User: What surface does this antibody Fv cover on its target, a bacterial galactosyldiacylglycerol synthase?

Target: MPIHLTDLADGREIGTLTDEQFAFLADRLESEDADDDDYYLNKETLDTFEQQGADPHVVALLRTAMANRAEMDIRWQRVEEDLTAHQA

Starting design: VH: QVQLVESGGGVVKPGGSLRVSCVVSGFTLSDYDMHWVRQAPGKGLEWVSSIDYDRDRTNYAESVKGRFTISRDNAKNSLYLQMNSLRAEDTAVYYCAREDEEDGYSVLDGPWGQGTLVTVSS VL: QAVVTQPPSVSGAPGQRVIISCTGSGSNIGFDLVVHWYQQLPGTAPKLLIYGNNNRPSGVPDRFSGSKSGTSASLAITGLQAEDEADYYCQSRIGRNRYVFGGGTKLTVL

Structure prediction before any mutation:
Amino acid sequence: MPIHLTDLADGREIGTLTDEQFAFLADRLESEDADDDDYYLNKETLDTFEQQGADPHVVALLRTAMANRAEMDIRWQRVEEDLTAHQA
Amino acid sequence: QVQLVESGGGVVKPGGSLRVSCVVSGFTLSDYDMHWVRQAPGKGLEWVSSIDYDRDRTNYAESVKGRFTISRDNAKNSLYLQMNSLRAEDTAVYYCAREDEEDGYSVLDGPWGQGTLVTVSS
Amino acid sequence: QAVVTQPPSVSGAPGQRVIISCTGSGSNIGFDLVVHWYQQLPGTAPKLLIYGNNNRPSGVPDRFSGSKSGTSASLAITGLQAEDEADYYCQSRIGRNRYVFGGGTKLTVL
Repeated sequence: MPIHLTDLADGREIGTLTDEQFAFLADRLESEDADDDDYYLNKETLDTFEQQGADPHVVALLRTAMANRAEMDIRWQRVEEDLTAHQA
Repeated sequence: QVQLVESGGGVVKPGGSLRVSCVVSGFTLSDYDMHWVRQAPGKGLEWVSSIDYDRDRTNYAESVKGRFTISRDNAKNSLYLQMNSLRAEDTAVYYCAREDEEDGYSVLDGPWGQGTLVTVSS
Repeated sequence: QAVVTQPPSVSGAPGQRVIISCTGSGSNIGFDLVVHWYQQLPGTAPKLLIYGNNNRPSGVPDRFSGSKSGTSASLAITGLQAEDEADYYCQSRIGRNRYVFGGGTKLTVL
């Protein structure tokens, strides 16, 4: 079930993760509330993900989205598969 | 020159309500994320609330969630904190602070205001 | 719950070096700690002293420095002066426009 990531600064889509890719992030990043759908990331976050063996695609996706900023807030959303989304 | 001036503090009974205000000058309020930070007498700083410039999204510390409401009136260059159901532990000097960017970091760069004292006492 | 922890007090004589620690716990703080340091002189509002662990804003003397190791950040003050007697706070972000401050460290200059 895909997880869509968006950049909270401008609402731009960052990319899509698999459940396994997202679990890597969720296991390491804390949410303050059960209803929270956002994470705070900084450049050291991405370096640590890489050092801990994160999927290189995920690290590259996040580095590209962060670009030359020192930090980034992201939002995640699980997207249920929908027959109409697949029929196009 | 950037200035932030808090006002509206005073003495209030537990369970009461009070609104504190922050009037800004030297910048356009609607362009910045704004924060309230409080400090109980003799204690440390505690972040309380924020409102972002883009979507007026608000955030609250767990200790005040459901009781406090941050808002702003851009035409009046004013930030507000409405405090309801006040408790003794809400006694503090309340500061407003502007979020700024330093080398890609979001920081409360100041200057901060002088603060306004809220005392919750029977 | 994400928190940052500081010693309640430190002291030093004029000219000495002191270090104030800031230790994070929780996913974003304890994993990849980035802190900002604030100085609060008695009776005044806080002033940004260090940002992004180790960067000094304009006007902050170079005897103030910051560093990070793992889950801990440090503020070092060298050449200690009487005017450095103040409260020092570390602060970190824990989400979009959500912040946490340490409990503060009172620096006494003997």

Reply: It covers a largely acidic patch of helices, strands and loops. With each chain numbered sequentially, light-chain CDR-L1 lies against target E30, N42, T45 and T48, and CDR-L3 reaches target L8, Y40, E71 and D73. Heavy-chain CDR-H3 meets target A70 and E71. All structures and outcomes here are computed predictions, not laboratory measurements.

User: What does heavy-chain Y105->L / light-chain S27->G do?

Reply: Computed binding is about unchanged, so the starting design remains the incumbent. In CDR-H3, leucine keeps tyrosine's contact with target A70 and adds E71. In CDR-L1, glycine gives up serine's hydrogen bonds to target R28 and E30. The binder shifts and heavy-chain R57 pairs with target D36, so gains may offset losses.

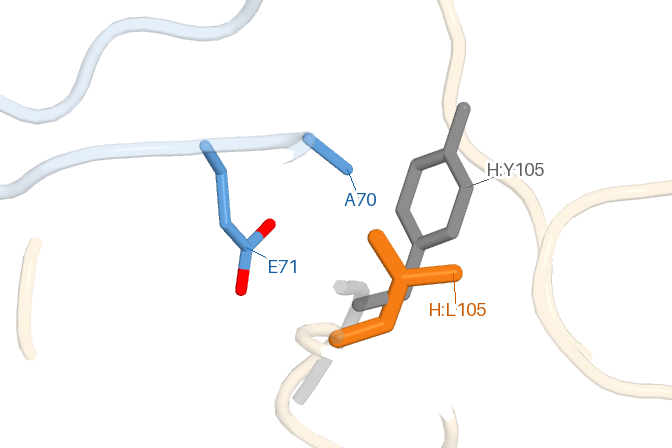
Heavy-chain Y105->L is shown with the old side chain gray, the new one orange, and target A70 and E71 blue. These views use one predicted model apiece and draw its polar contacts as dashes; the description keeps to bonds found in a majority of the models.

User: And light-chain I29->K?

Reply: This candidate is predicted to bind better and becomes the incumbent. Neither side chain holds a steady target contact from this CDR-L1 position. The pose moves and light-chain V34 meets target E44, but the contacts do not clearly explain the gain.

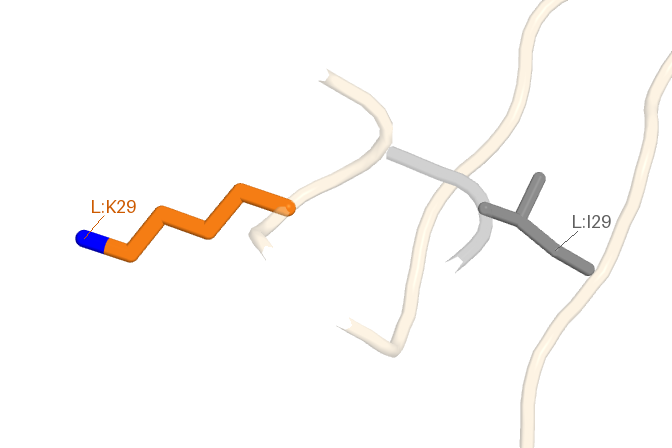
Light-chain I29->K is shown with the old binder laid onto the new pose and no target residue near enough to draw.

User: How about heavy-chain G104->L / light-chain L33->I?

Reply: Computed binding goes down, and neither edit is kept. The CDR-H3 glycine grazes target A70 and E71, whereas leucine rests against N68. The CDR-L1 edit removes a faint contact with target E44. Light-chain R98 also loses its salt bridge to target E32, which may matter, though neither edit can be singled out.

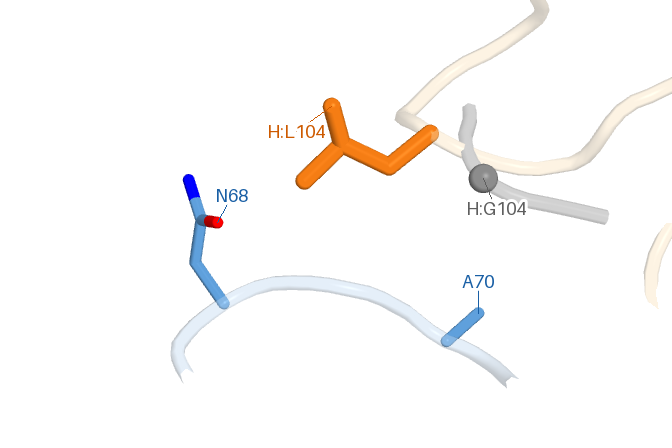
Heavy-chain G104->L appears beside target N68 and A70.

User: What happens with light-chain R93->M?

Reply: It is a large predicted loss, so the incumbent stays. This CDR-L3 arginine lies against target Y40 and forms salt bridges with E71 and D73. With methionine, the binder cannot be placed reliably, suggesting that a long side chain is insufficient here without the positive charge.

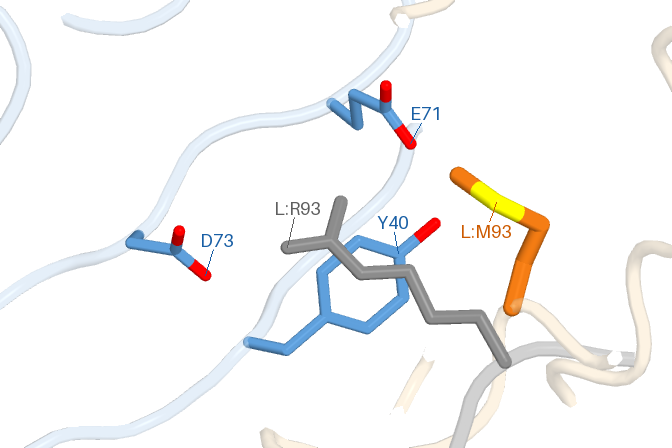
Light-chain R93->M appears with target Y40, E71 and D73.

User: And light-chain N53->D?

Reply: The candidate is predicted to bind more weakly and is dropped. The CDR-L2 asparagine only brushes target E44, and aspartate puts a negative charge beside that glutamate. Repulsion is a plausible cause. Despite new contacts elsewhere, light-chain D32 loses its backbone hydrogen bond to target N42, and light-chain V34 leaves target E44.

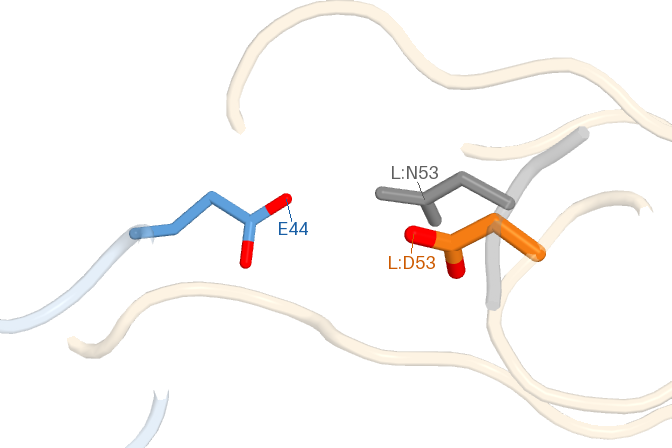
Light-chain N53->D is drawn beside target E44.

User: What about light-chain F31->L / R96->P?

Reply: Computed binding goes up, and both edits join the incumbent. In CDR-L1, phenylalanine skims target E44 and T48, and leucine skims only T48. In CDR-L3, arginine touches target L8 and D73 but sits near the positive R75, while proline settles against target D38, Y39 and D73. Less repulsion and new packing may help, though the edits' contributions cannot be separated.

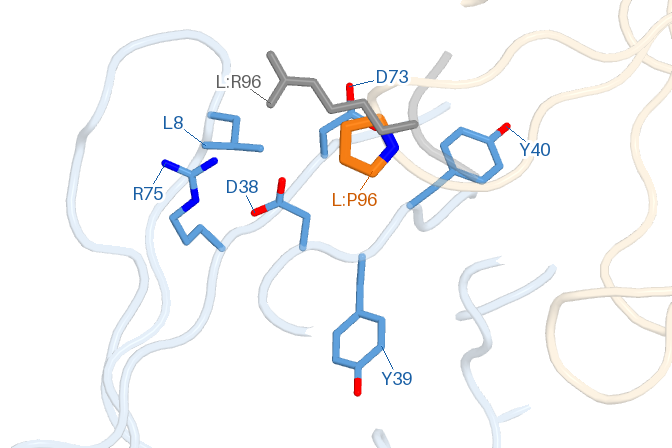
Light-chain R96->P appears among target L8, D38, Y39, Y40, D73 and R75.

User: How does light-chain D32->I / P96->F fare?

Reply: By the model it is far less likely to bind, and it is discarded. The CDR-L1 aspartate contacts target E44 and hydrogen-bonds to T45, while its backbone bonds to target N42. Isoleucine has no polar side chain, and phenylalanine may crowd proline's site. Without a dependable pose, both explanations are tentative.

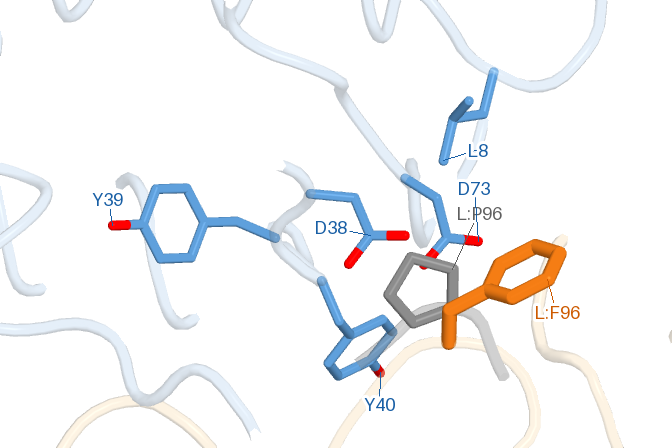
Light-chain P96->F appears with target L8, D38, Y39, Y40 and D73.

User: And light-chain R93->E?

Reply: Computed binding drops steeply, so arginine stays. No convincing pose emerges. Glutamate would face target E71 and D73 with their own charge, probably replacing attraction with repulsion.

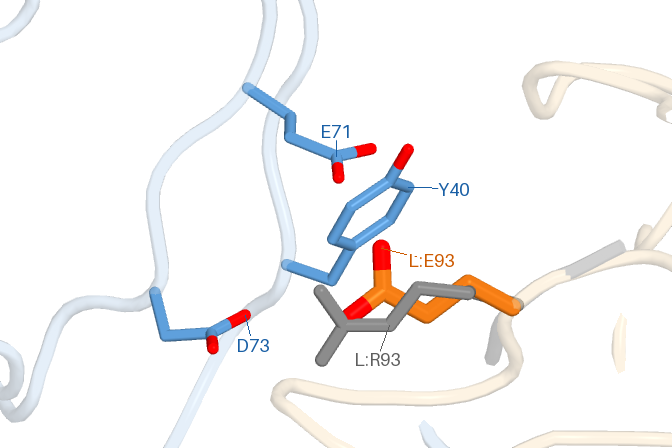
Light-chain R93->E is laid onto the earlier pose beside target Y40, E71 and D73.

User: What does light-chain D32->L / P96->K give?

Reply: It is predicted to bind far worse, leaving the incumbent in place. Leucine holds none of aspartate's contacts. Lysine keeps target D38 and D73 but trades Y39 for L8. The binder shifts, and heavy-chain G104 loses its backbone hydrogen bond with target A70. Removing the aspartate may again be costly, but proline is also replaced both times.

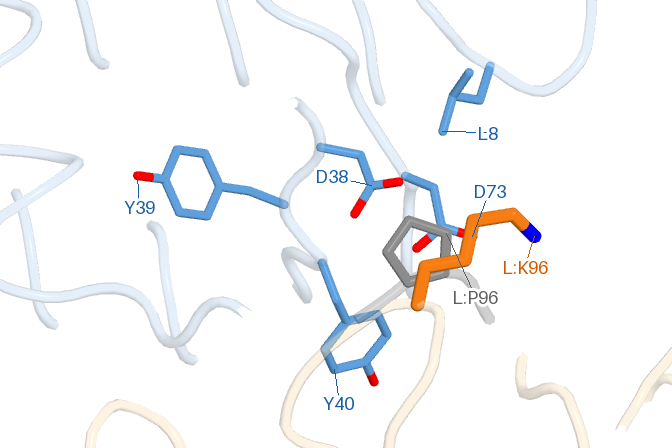
Light-chain P96->K is drawn with target L8, D38, Y39, Y40 and D73.

User: What about light-chain R98->N?

Reply: A large predicted loss rules it out. This CDR-L3 arginine lies along target E32 and forms a salt bridge with it. Asparagine, shorter and neutral, presumably cannot replace that pairing, and the binder's placement becomes uncertain.

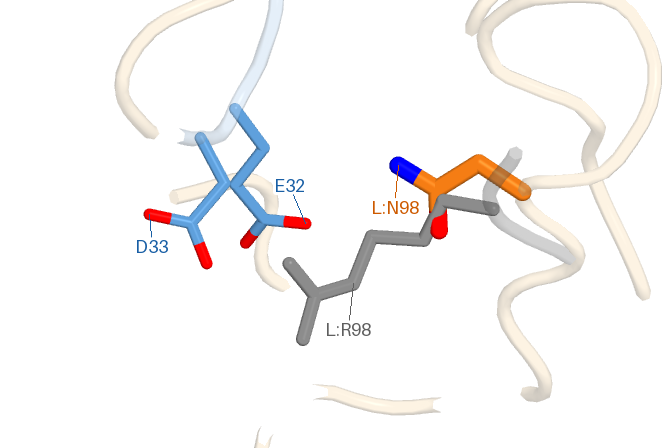
Light-chain R98->N is laid onto the earlier pose near target E32 and D33.

User: And light-chain N28->Q?

Reply: This candidate is predicted to bind much more weakly and is not kept. The CDR-L1 asparagine hydrogen-bonds to target Q52 and pairs backbone to backbone with target R28. Glutamine instead touches target E30 and bonds to the Y40 backbone. The amide is the same, so the extra length probably disrupts the loop's fit.

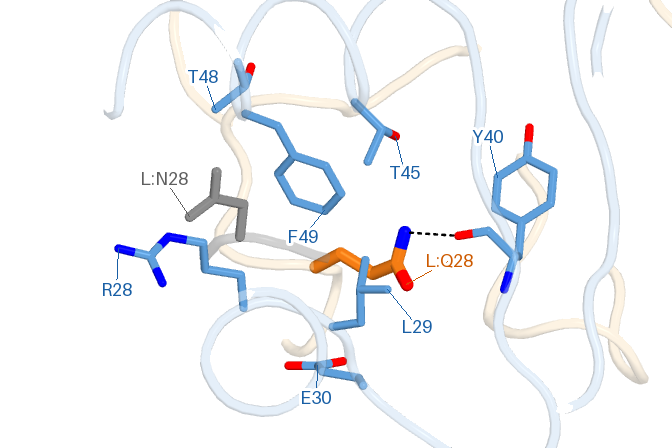
Light-chain N28->Q appears with target residues including R28, E30 and Y40.

User: How about light-chain D32->Y?

Reply: It is predicted to bind worse, so the incumbent stands. Tyrosine retains the backbone bond to target N42 and lies across T45, T48 and F49, but loses the T45 hydrogen bond and E44 contact. Aromatic packing seems a poor substitute for the carboxylate's polar interaction.

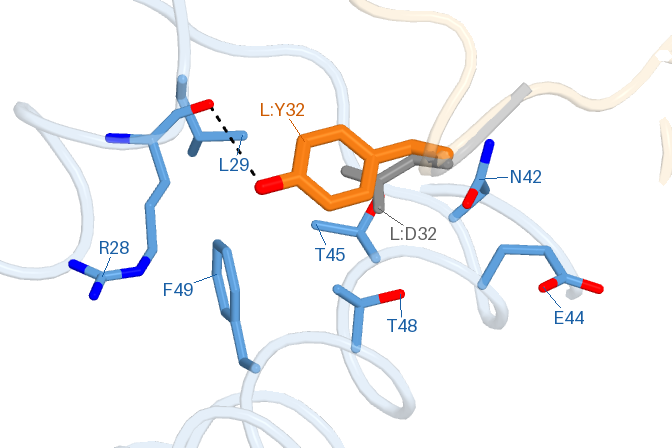
Light-chain D32->Y appears with target residues including N42, T45, T48 and F49.

User: And light-chain D32->E?

Reply: That is a predicted gain, making a new incumbent. Glutamate keeps the backbone bond to target N42, adds one to T45, and moves the side-chain hydrogen bond from target T45 to T48. A longer reach for the same acid may suit this helix. Heavy-chain Y105 also gains target K43 and E44, although light-chain K68 and R93 lose their salt bridges to target E44 and E71, respectively.

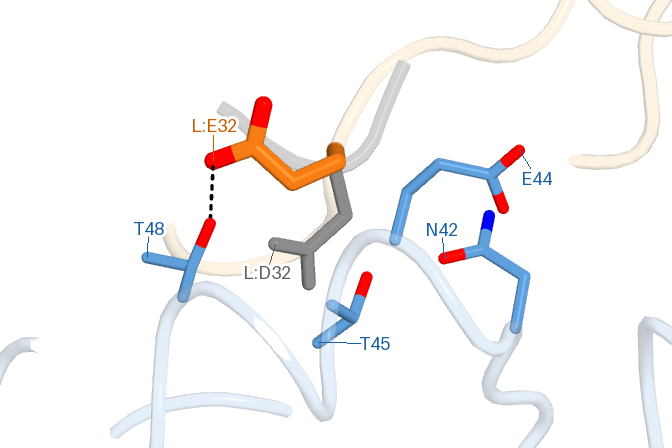
Light-chain D32->E is drawn with target N42, E44, T45 and T48.

User: What happens with light-chain R93->G / P96->S?

Reply: Computed binding falls sharply, and both edits are dropped. In the incumbent, arginine holds target Y40 and D73, and proline lies against target D38, Y39 and Y40. The candidate has no reliable pose. Losing arginine could suffice, given its other replacements, but serine may contribute.

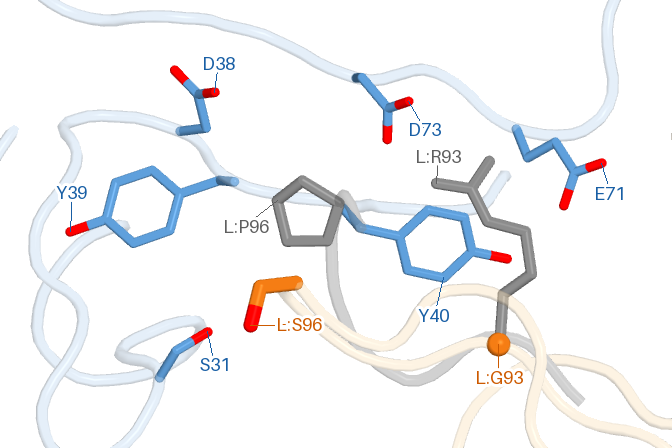
Light-chain R93->G / P96->S is laid onto the earlier pose near target D38, Y39, Y40, E71 and D73.

User: What about heavy-chain S106->P / light-chain V34->I?

Reply: The candidate is predicted to bind more tightly and becomes the incumbent. In CDR-H3, proline exchanges serine's hydrogen bonds to target E71 for packing. In CDR-L1, isoleucine meets target N42, whereas valine meets E44. Light-chain K29 now reaches target A26 and R28, and heavy-chain Y105 moves its hydrogen bond from target E44 to K43. A stiffer loop or fuller packing could be responsible, but neither edit is tested alone.

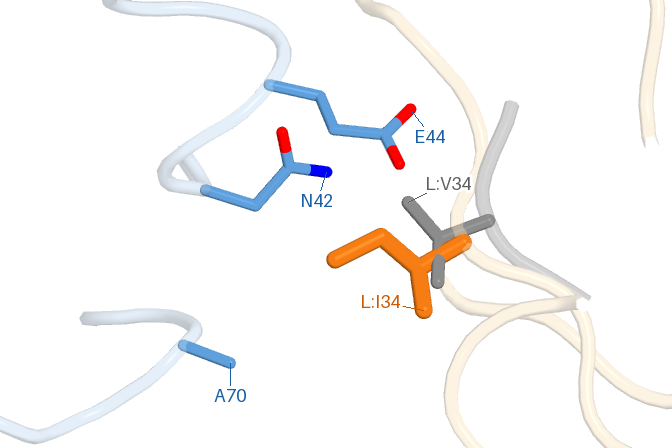
Light-chain V34->I appears with target N42, E44 and A70.

User: Which design is best overall?

Reply: The present incumbent, which is predicted to bind far better than the start. It carries heavy-chain S106->P and light-chain I29->K / F31->L / D32->E / V34->I / R96->P.

Its sequence: VH: QVQLVESGGGVVKPGGSLRVSCVVSGFTLSDYDMHWVRQAPGKGLEWVSSIDYDRDRTNYAESVKGRFTISRDNAKNSLYLQMNSLRAEDTAVYYCAREDEEDGYPVLDGPWGQGTLVTVSS VL: QAVVTQPPSVSGAPGQRVIISCTGSGSNKGLELIVHWYQQLPGTAPKLLIYGNNNRPSGVPDRFSGSKSGTSASLAITGLQAEDEADYYCQSRIGPNRYVFGGGTKLTVL

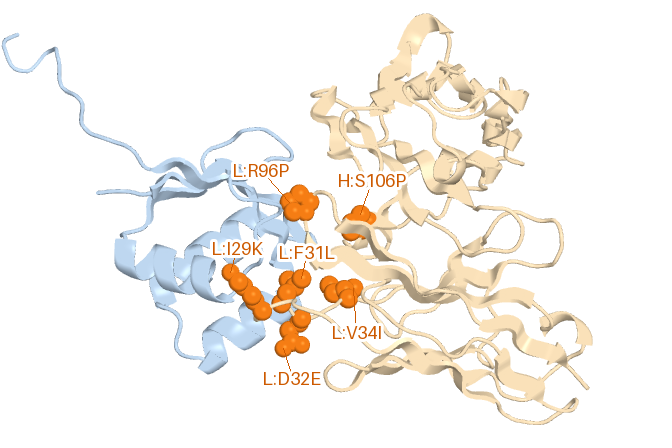
The whole final complex has the target pale blue, the binder pale orange, and side chains that differ from the start as orange spheres.

User: So what does this target want from a binder?

Reply: The predictions favor arginines at light-chain 93, facing target Y40, E71 and D73, and at light-chain 98, facing target E32. They favor an acid at light-chain 32, preferably glutamate reaching target T48, and asparagine at light-chain 28. Lysine is preferred to isoleucine at light-chain 29, for less clear reasons. Proline at light-chain 96, isoleucine at light-chain 34 and proline at heavy-chain 106 supply packing, though their support comes from paired edits.

By the same predictions, avoid removing either arginine, lengthening light-chain 28, making light-chain 32 hydrophobic, or placing an acid at light-chain 53 beside target E44. Even on this acidic surface, the favored charge depends on each position's immediate neighbors.